Side-chain substitutions in a minibinder against MntR

The starting design was a 68-residue minibinder that laid two helices against the transcriptional regulator MntR.

Target sequence: MKIQESAENYLETILMIRERKQIVRSIDIVRELNFSKPSVSVAMKNLKEAGYITMDETGRIYLTDQGEALATKIYDRHVKVSDWLTSIGVPRDIAEADACKMEHVISEETFEAFKRLAEKSL

Starting binder sequence: SETEAQIAELERQWLRAFNIATQEMHEVDRAGGDTKKGKAEAKRIAREFKRAARRFAREKAALEALLQ

The predicted pose of the binder on its target:
Amino acid sequence: MKIQESAENYLETILMIRERKQIVRSIDIVRELNFSKPSVSVAMKNLKEAGYITMDETGRIYLTDQGEALATKIYDRHVKVSDWLTSIGVPRDIAEADACKMEHVISEETFEAFKRLAEKSL
Amino acid sequence: SETEAQIAELERQWLRAFNIATQEMHEVDRAGGDTKKGKAEAKRIAREFKRAARRFAREKAALEALLQ
Repeated sequence: MKIQESAENYLETILMIRERKQIVRSIDIVRELNFSKPSVSVAMKNLKEAGYITMDETGRIYLTDQGEALATKIYDRHVKVSDWLTSIGVPRDIAEADACKMEHVISEETFEAFKRLAEKSL
Repeated sequence: SETEAQIAELERQWLRAFNIATQEMHEVDRAGGDTKKGKAEAKRIAREFKRAARRFAREKAALEALLQ
């Protein structure tokens, strides 16, 4: 299990909010992840300084190319795990919730093993 | 290349430092982030992370110069 929330979790969340609505702001992230406003604000500043996001003067959050690449990689893992769980009989809503939990707590090696297993399924 | 692998490792170190600092900040919030003690602890966490982030940025820039 990871010992803390990750930059990947924040970036994936930004991507997922963007897919539901066009505009992503810090308050959307606060509501989605249920963290405090100060914690989310610090995380956004750090991600911006490292080149993963930008923010405009109104506070809208955009993924950079670097941020998009990382967010997309993690989102792809989510979809693959969710699809695999559905293929073995887990209802879709449960599979999506469980995939979200799994992608944050298991290793890359474990995800790759699941992908290989899913590709071998008949 | 070896230099590109070293750059990737520095990026992983930054992400790990970010995750540790973020977890510490969440623990402060749970324990009373609005108190004097909580605010002082949050400032310490932010300062320590910033120091690490600047070191990673310097090391990364030096390695990127080698790819030139």

Nothing was measured in a laboratory, so every structure and outcome here was a computational prediction.

The binder's first helix supplied most of the interface. Its Trp14 rested on target Leu47, Ala50 and Tyr52, while its Phe18 nestled among target Ser6, Ala7, Tyr10, Ala43, Asn46 and Leu47. Binder Asn19 hydrogen-bonded to the backbone of target Ala7, and binder Thr22, Gln23 and His26 lay along the target loop holding Gln4 and Glu5. Farther on, binder Met25 met target Ser39 and Val42, and binder Asp29 hydrogen-bonded to target Ser36 and Ser39. From the binder's second helix, Phe49 touched target Asn46, and Lys50 formed a salt bridge with target Glu49 while sitting near the like charge of target Lys45.

Each substitution was made in the binder and judged against the working design, meaning the best one up to that point.

Design 1. The substitution modeled here was A57V, and it appeared to enhance binding. On the binder's second helix, Ala57 had made no lasting contact, whereas valine reached target Ala50. Binder Ala53 and Arg54 also settled against target Glu49, binder Glu11 met target Tyr52, and binder Lys50 no longer sat near target Lys45. A somewhat larger nonpolar group may have seated this helix better. A57V was carried forward.

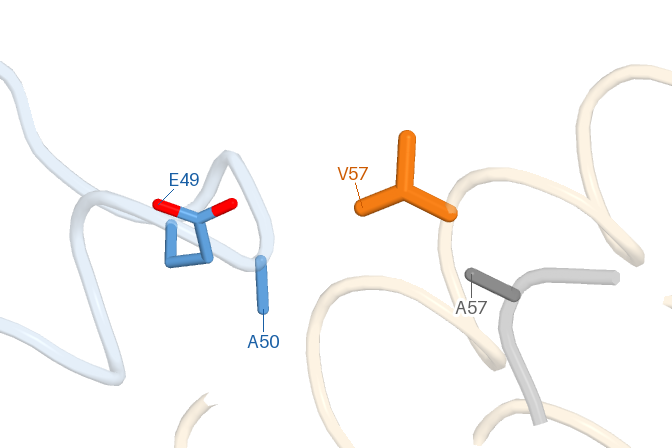
A57V beside target Glu49 and Ala50, with the old side chain in gray, the new one in orange and target residues in blue. Each close-up shows one of several predicted models, with close polar atoms joined by dashes; the description keeps to bonds found in a majority of the models.

Design 2. Next came W14F, which was predicted to reduce binding. The binder's tryptophan had covered target Asn46, Ala50 and Tyr52, and phenylalanine kept Ala50 and Tyr52 but missed Asn46. The smaller ring probably spanned too little of this surface, so tryptophan stayed.

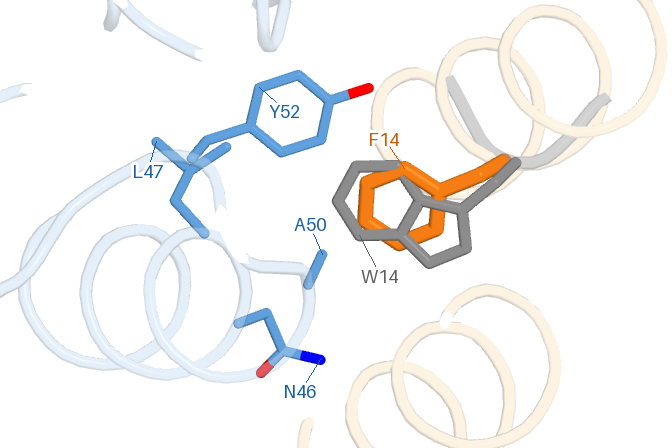
W14F with target Asn46, Leu47, Ala50 and Tyr52.

Design 3. Per the model, F56V probably lowered affinity by a wide margin. Phe56, on the binder's second helix, had leaned on target Ala50. With valine the binder could not be placed reliably, leaving no new contacts to interpret. A short, branched side chain may have lacked the ring's reach, and the substitution was dropped.

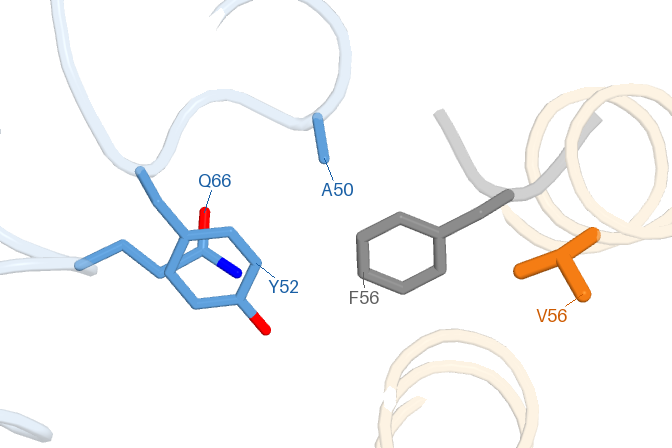
F56V with target Ala50, Tyr52 and Gln66.

Design 4. The computed binding call for F49L was a gain. Leucine lay against target Asn46 as phenylalanine had, while binder Thr22 lost touch with target Glu5. These contacts did not explain the improvement, although leucine generally suits a helix and may have fitted the space more easily. F49L joined A57V in the working design.

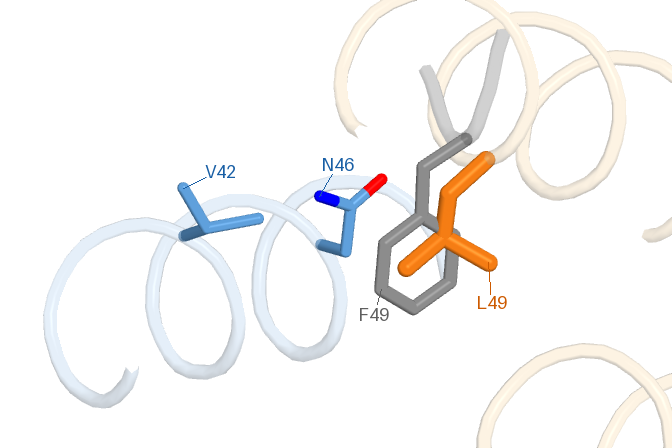
F49L with target Val42 and Asn46.

Design 5. The D29I variant looked, in the prediction, like a far worse binder than the working design. Binder Asp29 had hydrogen-bonded to target Ser36 and Ser39. Isoleucine merely rested against target Pro38 and Ser39, and binder Met25 parted from that serine. A carboxylate can accept hydrogen bonds from serines and a hydrocarbon cannot, which likely accounted for the loss. Aspartate was retained.

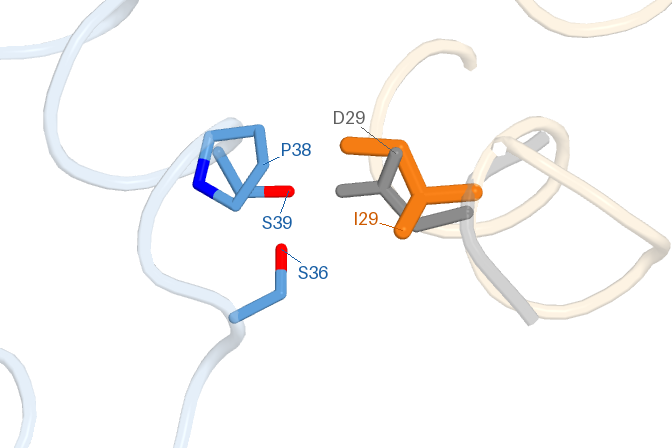
D29I with target Ser36, Pro38 and Ser39.

Design 6. When H26S was modeled, it appeared to leave binding essentially unaffected. Binder His26 had lain against Glu5 in the target loop, whereas serine only grazed target Glu5 and Ser39. This suggested that the ring contributed little. The working design kept histidine.

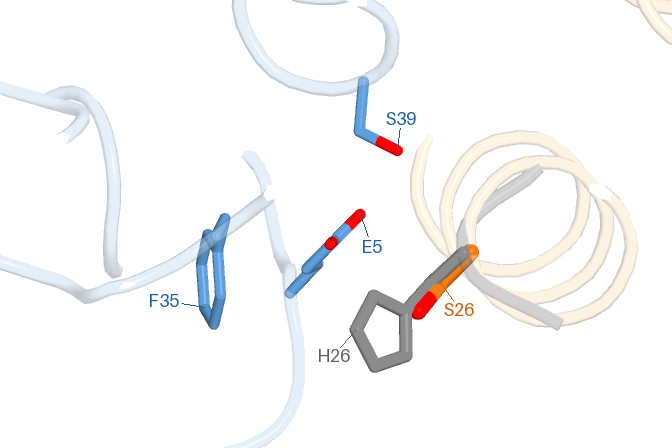
H26S with target Glu5, Phe35 and Ser39.

Design 7. For A53L, the prediction was sharply reduced binding. Like alanine, leucine sat on target Glu49 and Ala50. Elsewhere, binder Met25 and Ala46 both left target Val42, and a backbone hydrogen bond between binder Lys50 and target Asn46 disappeared, although binder Glu11 gained a hydrogen bond to target Gln66. The extra bulk may have wedged the second helix away from the target, and leucine was not kept.

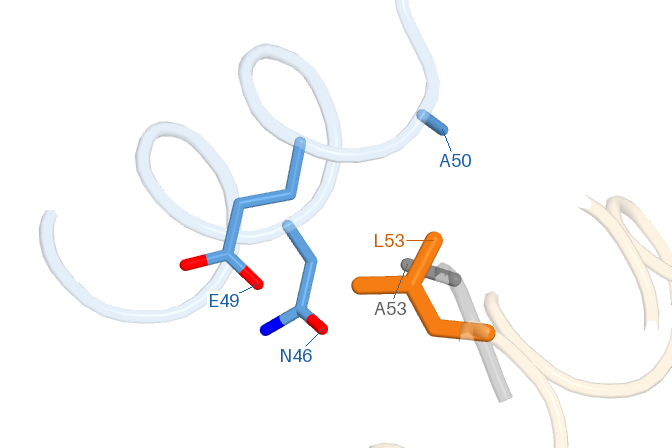
A53L with target Asn46, Glu49 and Ala50.

Design 8. According to the model, H26K probably lowered affinity. Lysine still touched target Glu5, but no salt bridge appeared despite their opposite charges. Binder Asp29 lost its hydrogen bonds to target Ser36 and Ser39, and binder Met25 also left target Ser39. Those losses plausibly outweighed the contacts gained by binder Trp14 with target Asn46 and by binder Thr22 with target Glu5. Histidine remained.

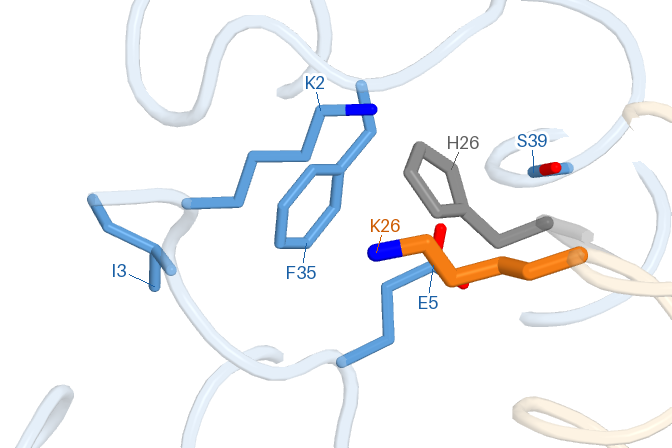
H26K with target Lys2, Ile3, Glu5, Phe35 and Ser39.

Design 9. The predicted binding call for N19I was a large loss. Isoleucine preserved the asparagine's contact with target Ser6 but not its hydrogen bond to the backbone of target Ala7. Binder Phe18 also slipped off target Asn46, and binder Glu11 off target Tyr52. Fresh contacts, such as binder Leu15 on target Glu8, apparently could not make up for the missing polar anchor. The working design was unchanged.

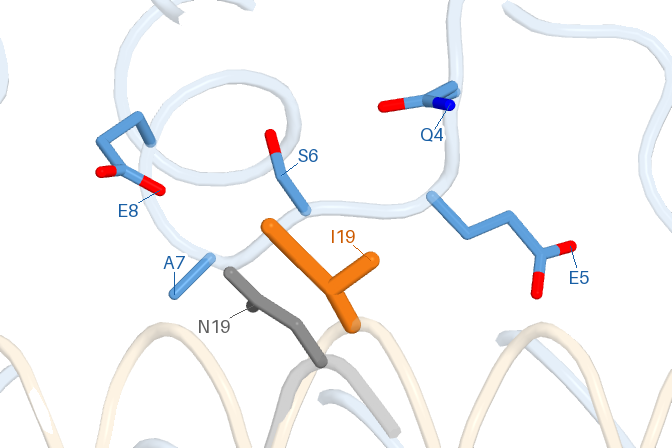
N19I with the target stretch from Gln4 to Glu8.

Design 10. As modeled, the F56S variant looked much weaker than the working design. Binder Phe56 had rested on target Ala50 and Tyr52, while serine found no stable partner. Binder Trp14 picked up target Asn46 and binder Leu15 reached target Tyr52, but this did not rescue the design. Together with the valine result, this pointed to a need for a large nonpolar side chain, and phenylalanine stayed.

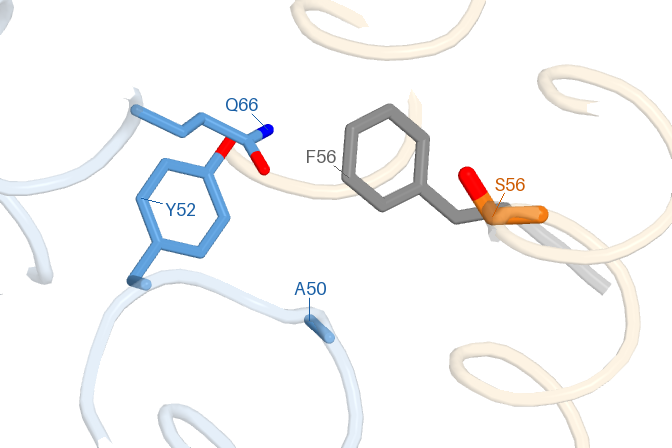
F56S with target Ala50, Tyr52 and Gln66.

Design 11. The substitution modeled in this case was H26Q, and it seemed to leave binding about the same. Glutamine only brushed target Glu5, where histidine had made fuller contact, and binder Thr22 moved onto that glutamate. Close contact from binder position 26 again seemed dispensable. The substitution was not adopted.

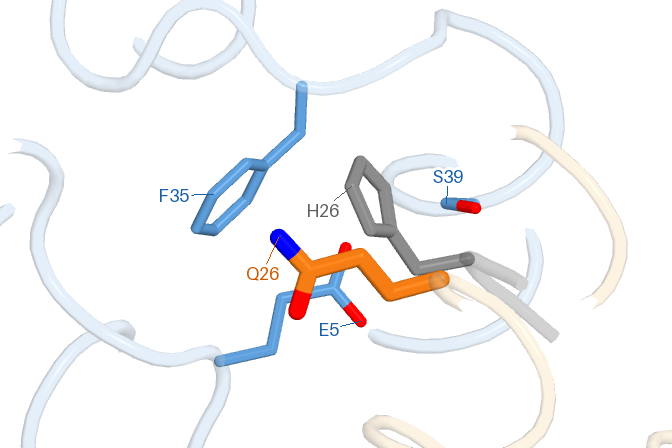
H26Q with target Glu5, Phe35 and Ser39.

Design 12. H26N came next and was predicted to do little to binding. Asparagine lay against target Glu5 as histidine had, with no contacts changing elsewhere. The position appeared to accept neutral polar side chains of several sizes, and the working design stayed as it was.

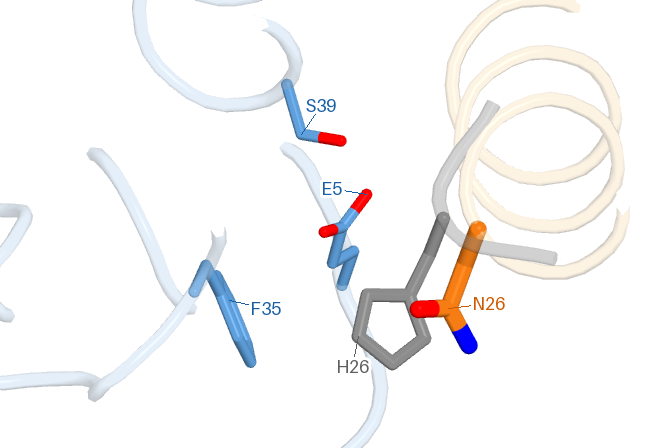
H26N with target Glu5, Phe35 and Ser39.

Design 13. Per the model, A53T probably boosted affinity. Threonine kept alanine's contacts with target Glu49 and Ala50 and added a hydrogen bond to target Asn46, which binder Trp14 now touched as well. The backbone hydrogen bond between binder Lys50 and that asparagine was lost, as were the contacts of binder Arg54 with target Glu49 and binder Phe56 with target Tyr52. Threonine likely supplied a useful hydroxyl while staying compact enough for a site that had not suited leucine. A53T was carried forward.

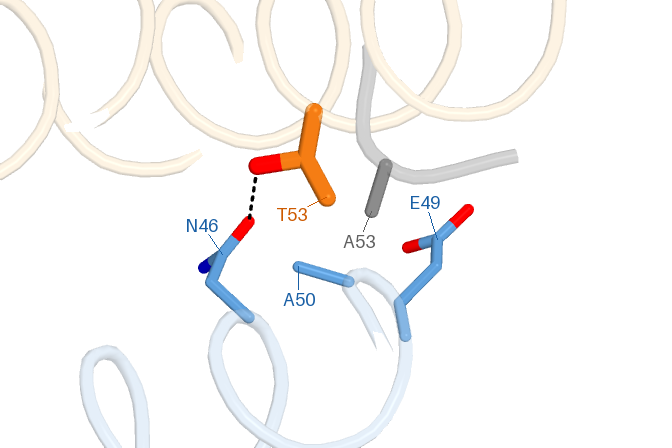
A53T with target Asn46, Glu49 and Ala50.

Design 14. The computed call for T53Y was a steep loss of binding. Binder Thr53 had fitted against target Glu49 and Ala50 while hydrogen-bonding to target Asn46, but tyrosine yielded no trustworthy arrangement of the complex. Its hydroxyl sits at the end of a large ring, for which there was presumably no room. Threonine was retained.

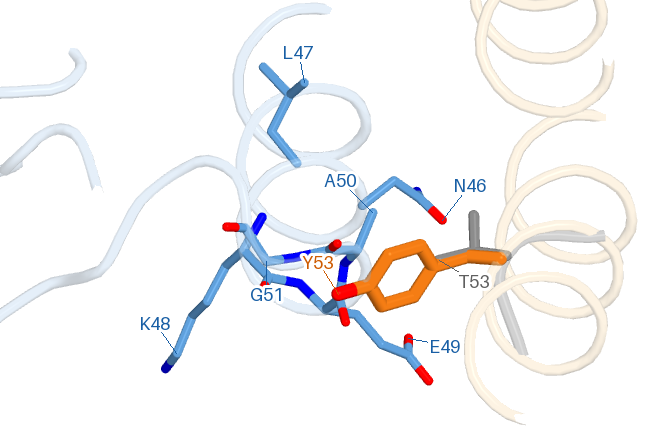
T53Y laid onto the earlier design's pose, with target residues Asn46 through Gly51.

Design 15. In the prediction, the L49P variant looked like a far poorer binder than the working design. Leucine had sat against target Asn46, which proline scarcely reached, and binder Trp14 lost that residue too. Proline lacks the backbone amide hydrogen that a helix relies on, so it may also have distorted the binder's second helix. Leucine stayed.

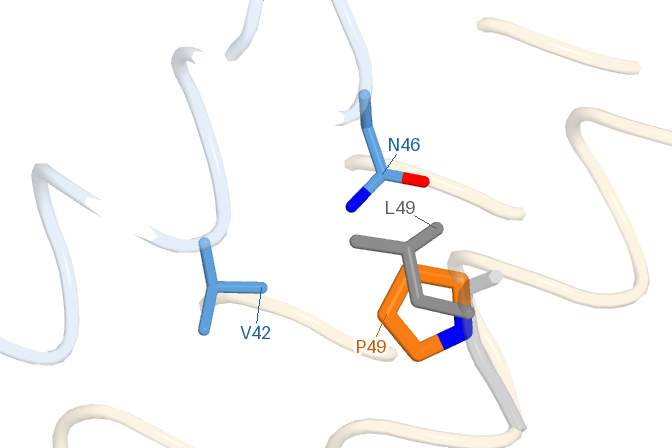
L49P with target Val42 and Asn46.

Design 16. Once modeled, F18D appeared to impair binding severely. The binder's phenylalanine had filled the space among target Ser6, Ala7, Tyr10, Ala43, Asn46 and Leu47. Aspartate reached only target Ala7 and hydrogen-bonded to its backbone, while binder Asn19 lost its own bond there. Emptying a largely nonpolar pocket and putting a charge at its edge were probably both costly. Phenylalanine was kept.

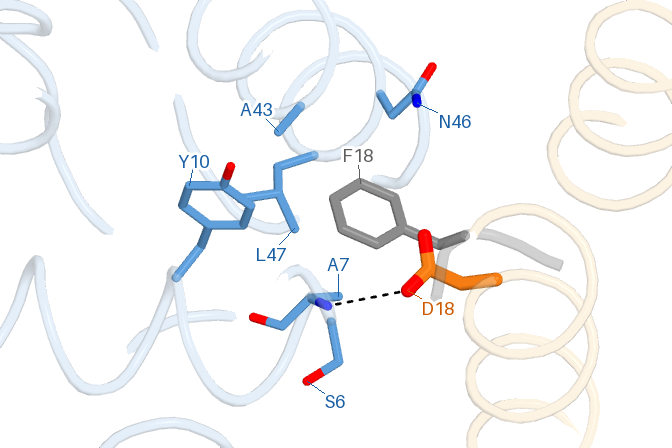
F18D with target Ser6, Ala7, Tyr10, Ala43, Asn46 and Leu47.

Design 17. For N19D, the prediction was little change in binding. Aspartate preserved asparagine's hydrogen bond to the backbone of target Ala7 and touched target Ser6, while binder His26 regained target Glu5. Both side chains offer an oxygen at a similar reach, which isoleucine did not, so accepting that bond was probably what mattered. Asparagine remained in the working design.

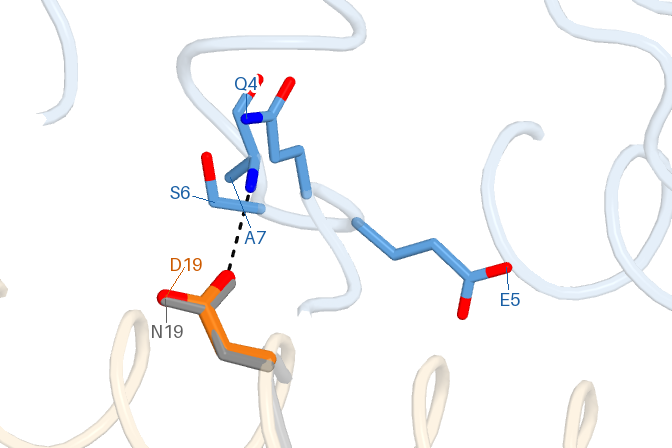
N19D with target Gln4, Glu5, Ser6 and Ala7.

The best overall was design 13, which combined A57V, F49L and A53T. It was predicted to bind far better than the starting design, and its interface was modeled with confidence.

Final binder sequence: SETEAQIAELERQWLRAFNIATQEMHEVDRAGGDTKKGKAEAKRIARELKRATRRFVREKAALEALLQ

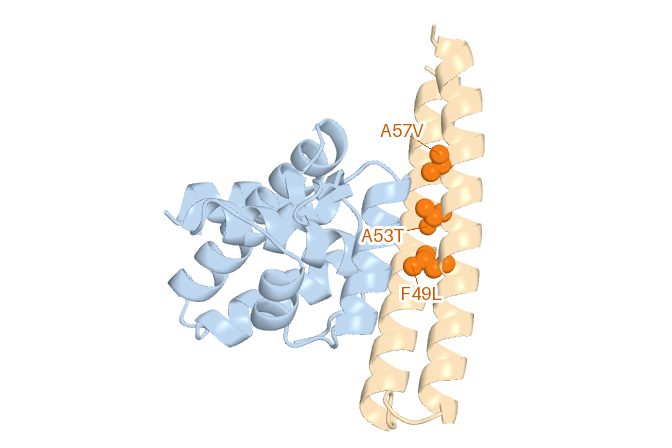
The final complex, with the target in pale blue, the binder in pale orange and the side chains that differ from the start as orange spheres.

On the binder's first helix, the predictions favored large aromatics followed by polar anchors. These were tryptophan at 14 over target Ala50 and Tyr52, phenylalanine at 18 in the pocket by target Tyr10 and Leu47, asparagine or aspartate at 19 for the backbone of target Ala7, and aspartate at 29 for target Ser36 and Ser39. Binder position 26 tolerated histidine, serine, glutamine or asparagine.

On the binder's second helix, they favored a close fit around target Asn46, Glu49 and Ala50, with leucine at 49, a compact hydrogen-bonding threonine at 53, phenylalanine at 56 and valine at 57. They argued against shrinking the binder's aromatics, placing a charge at 18 or lysine at 26, trading the polar anchors for hydrocarbon, crowding position 53, and putting proline into the helix at 49.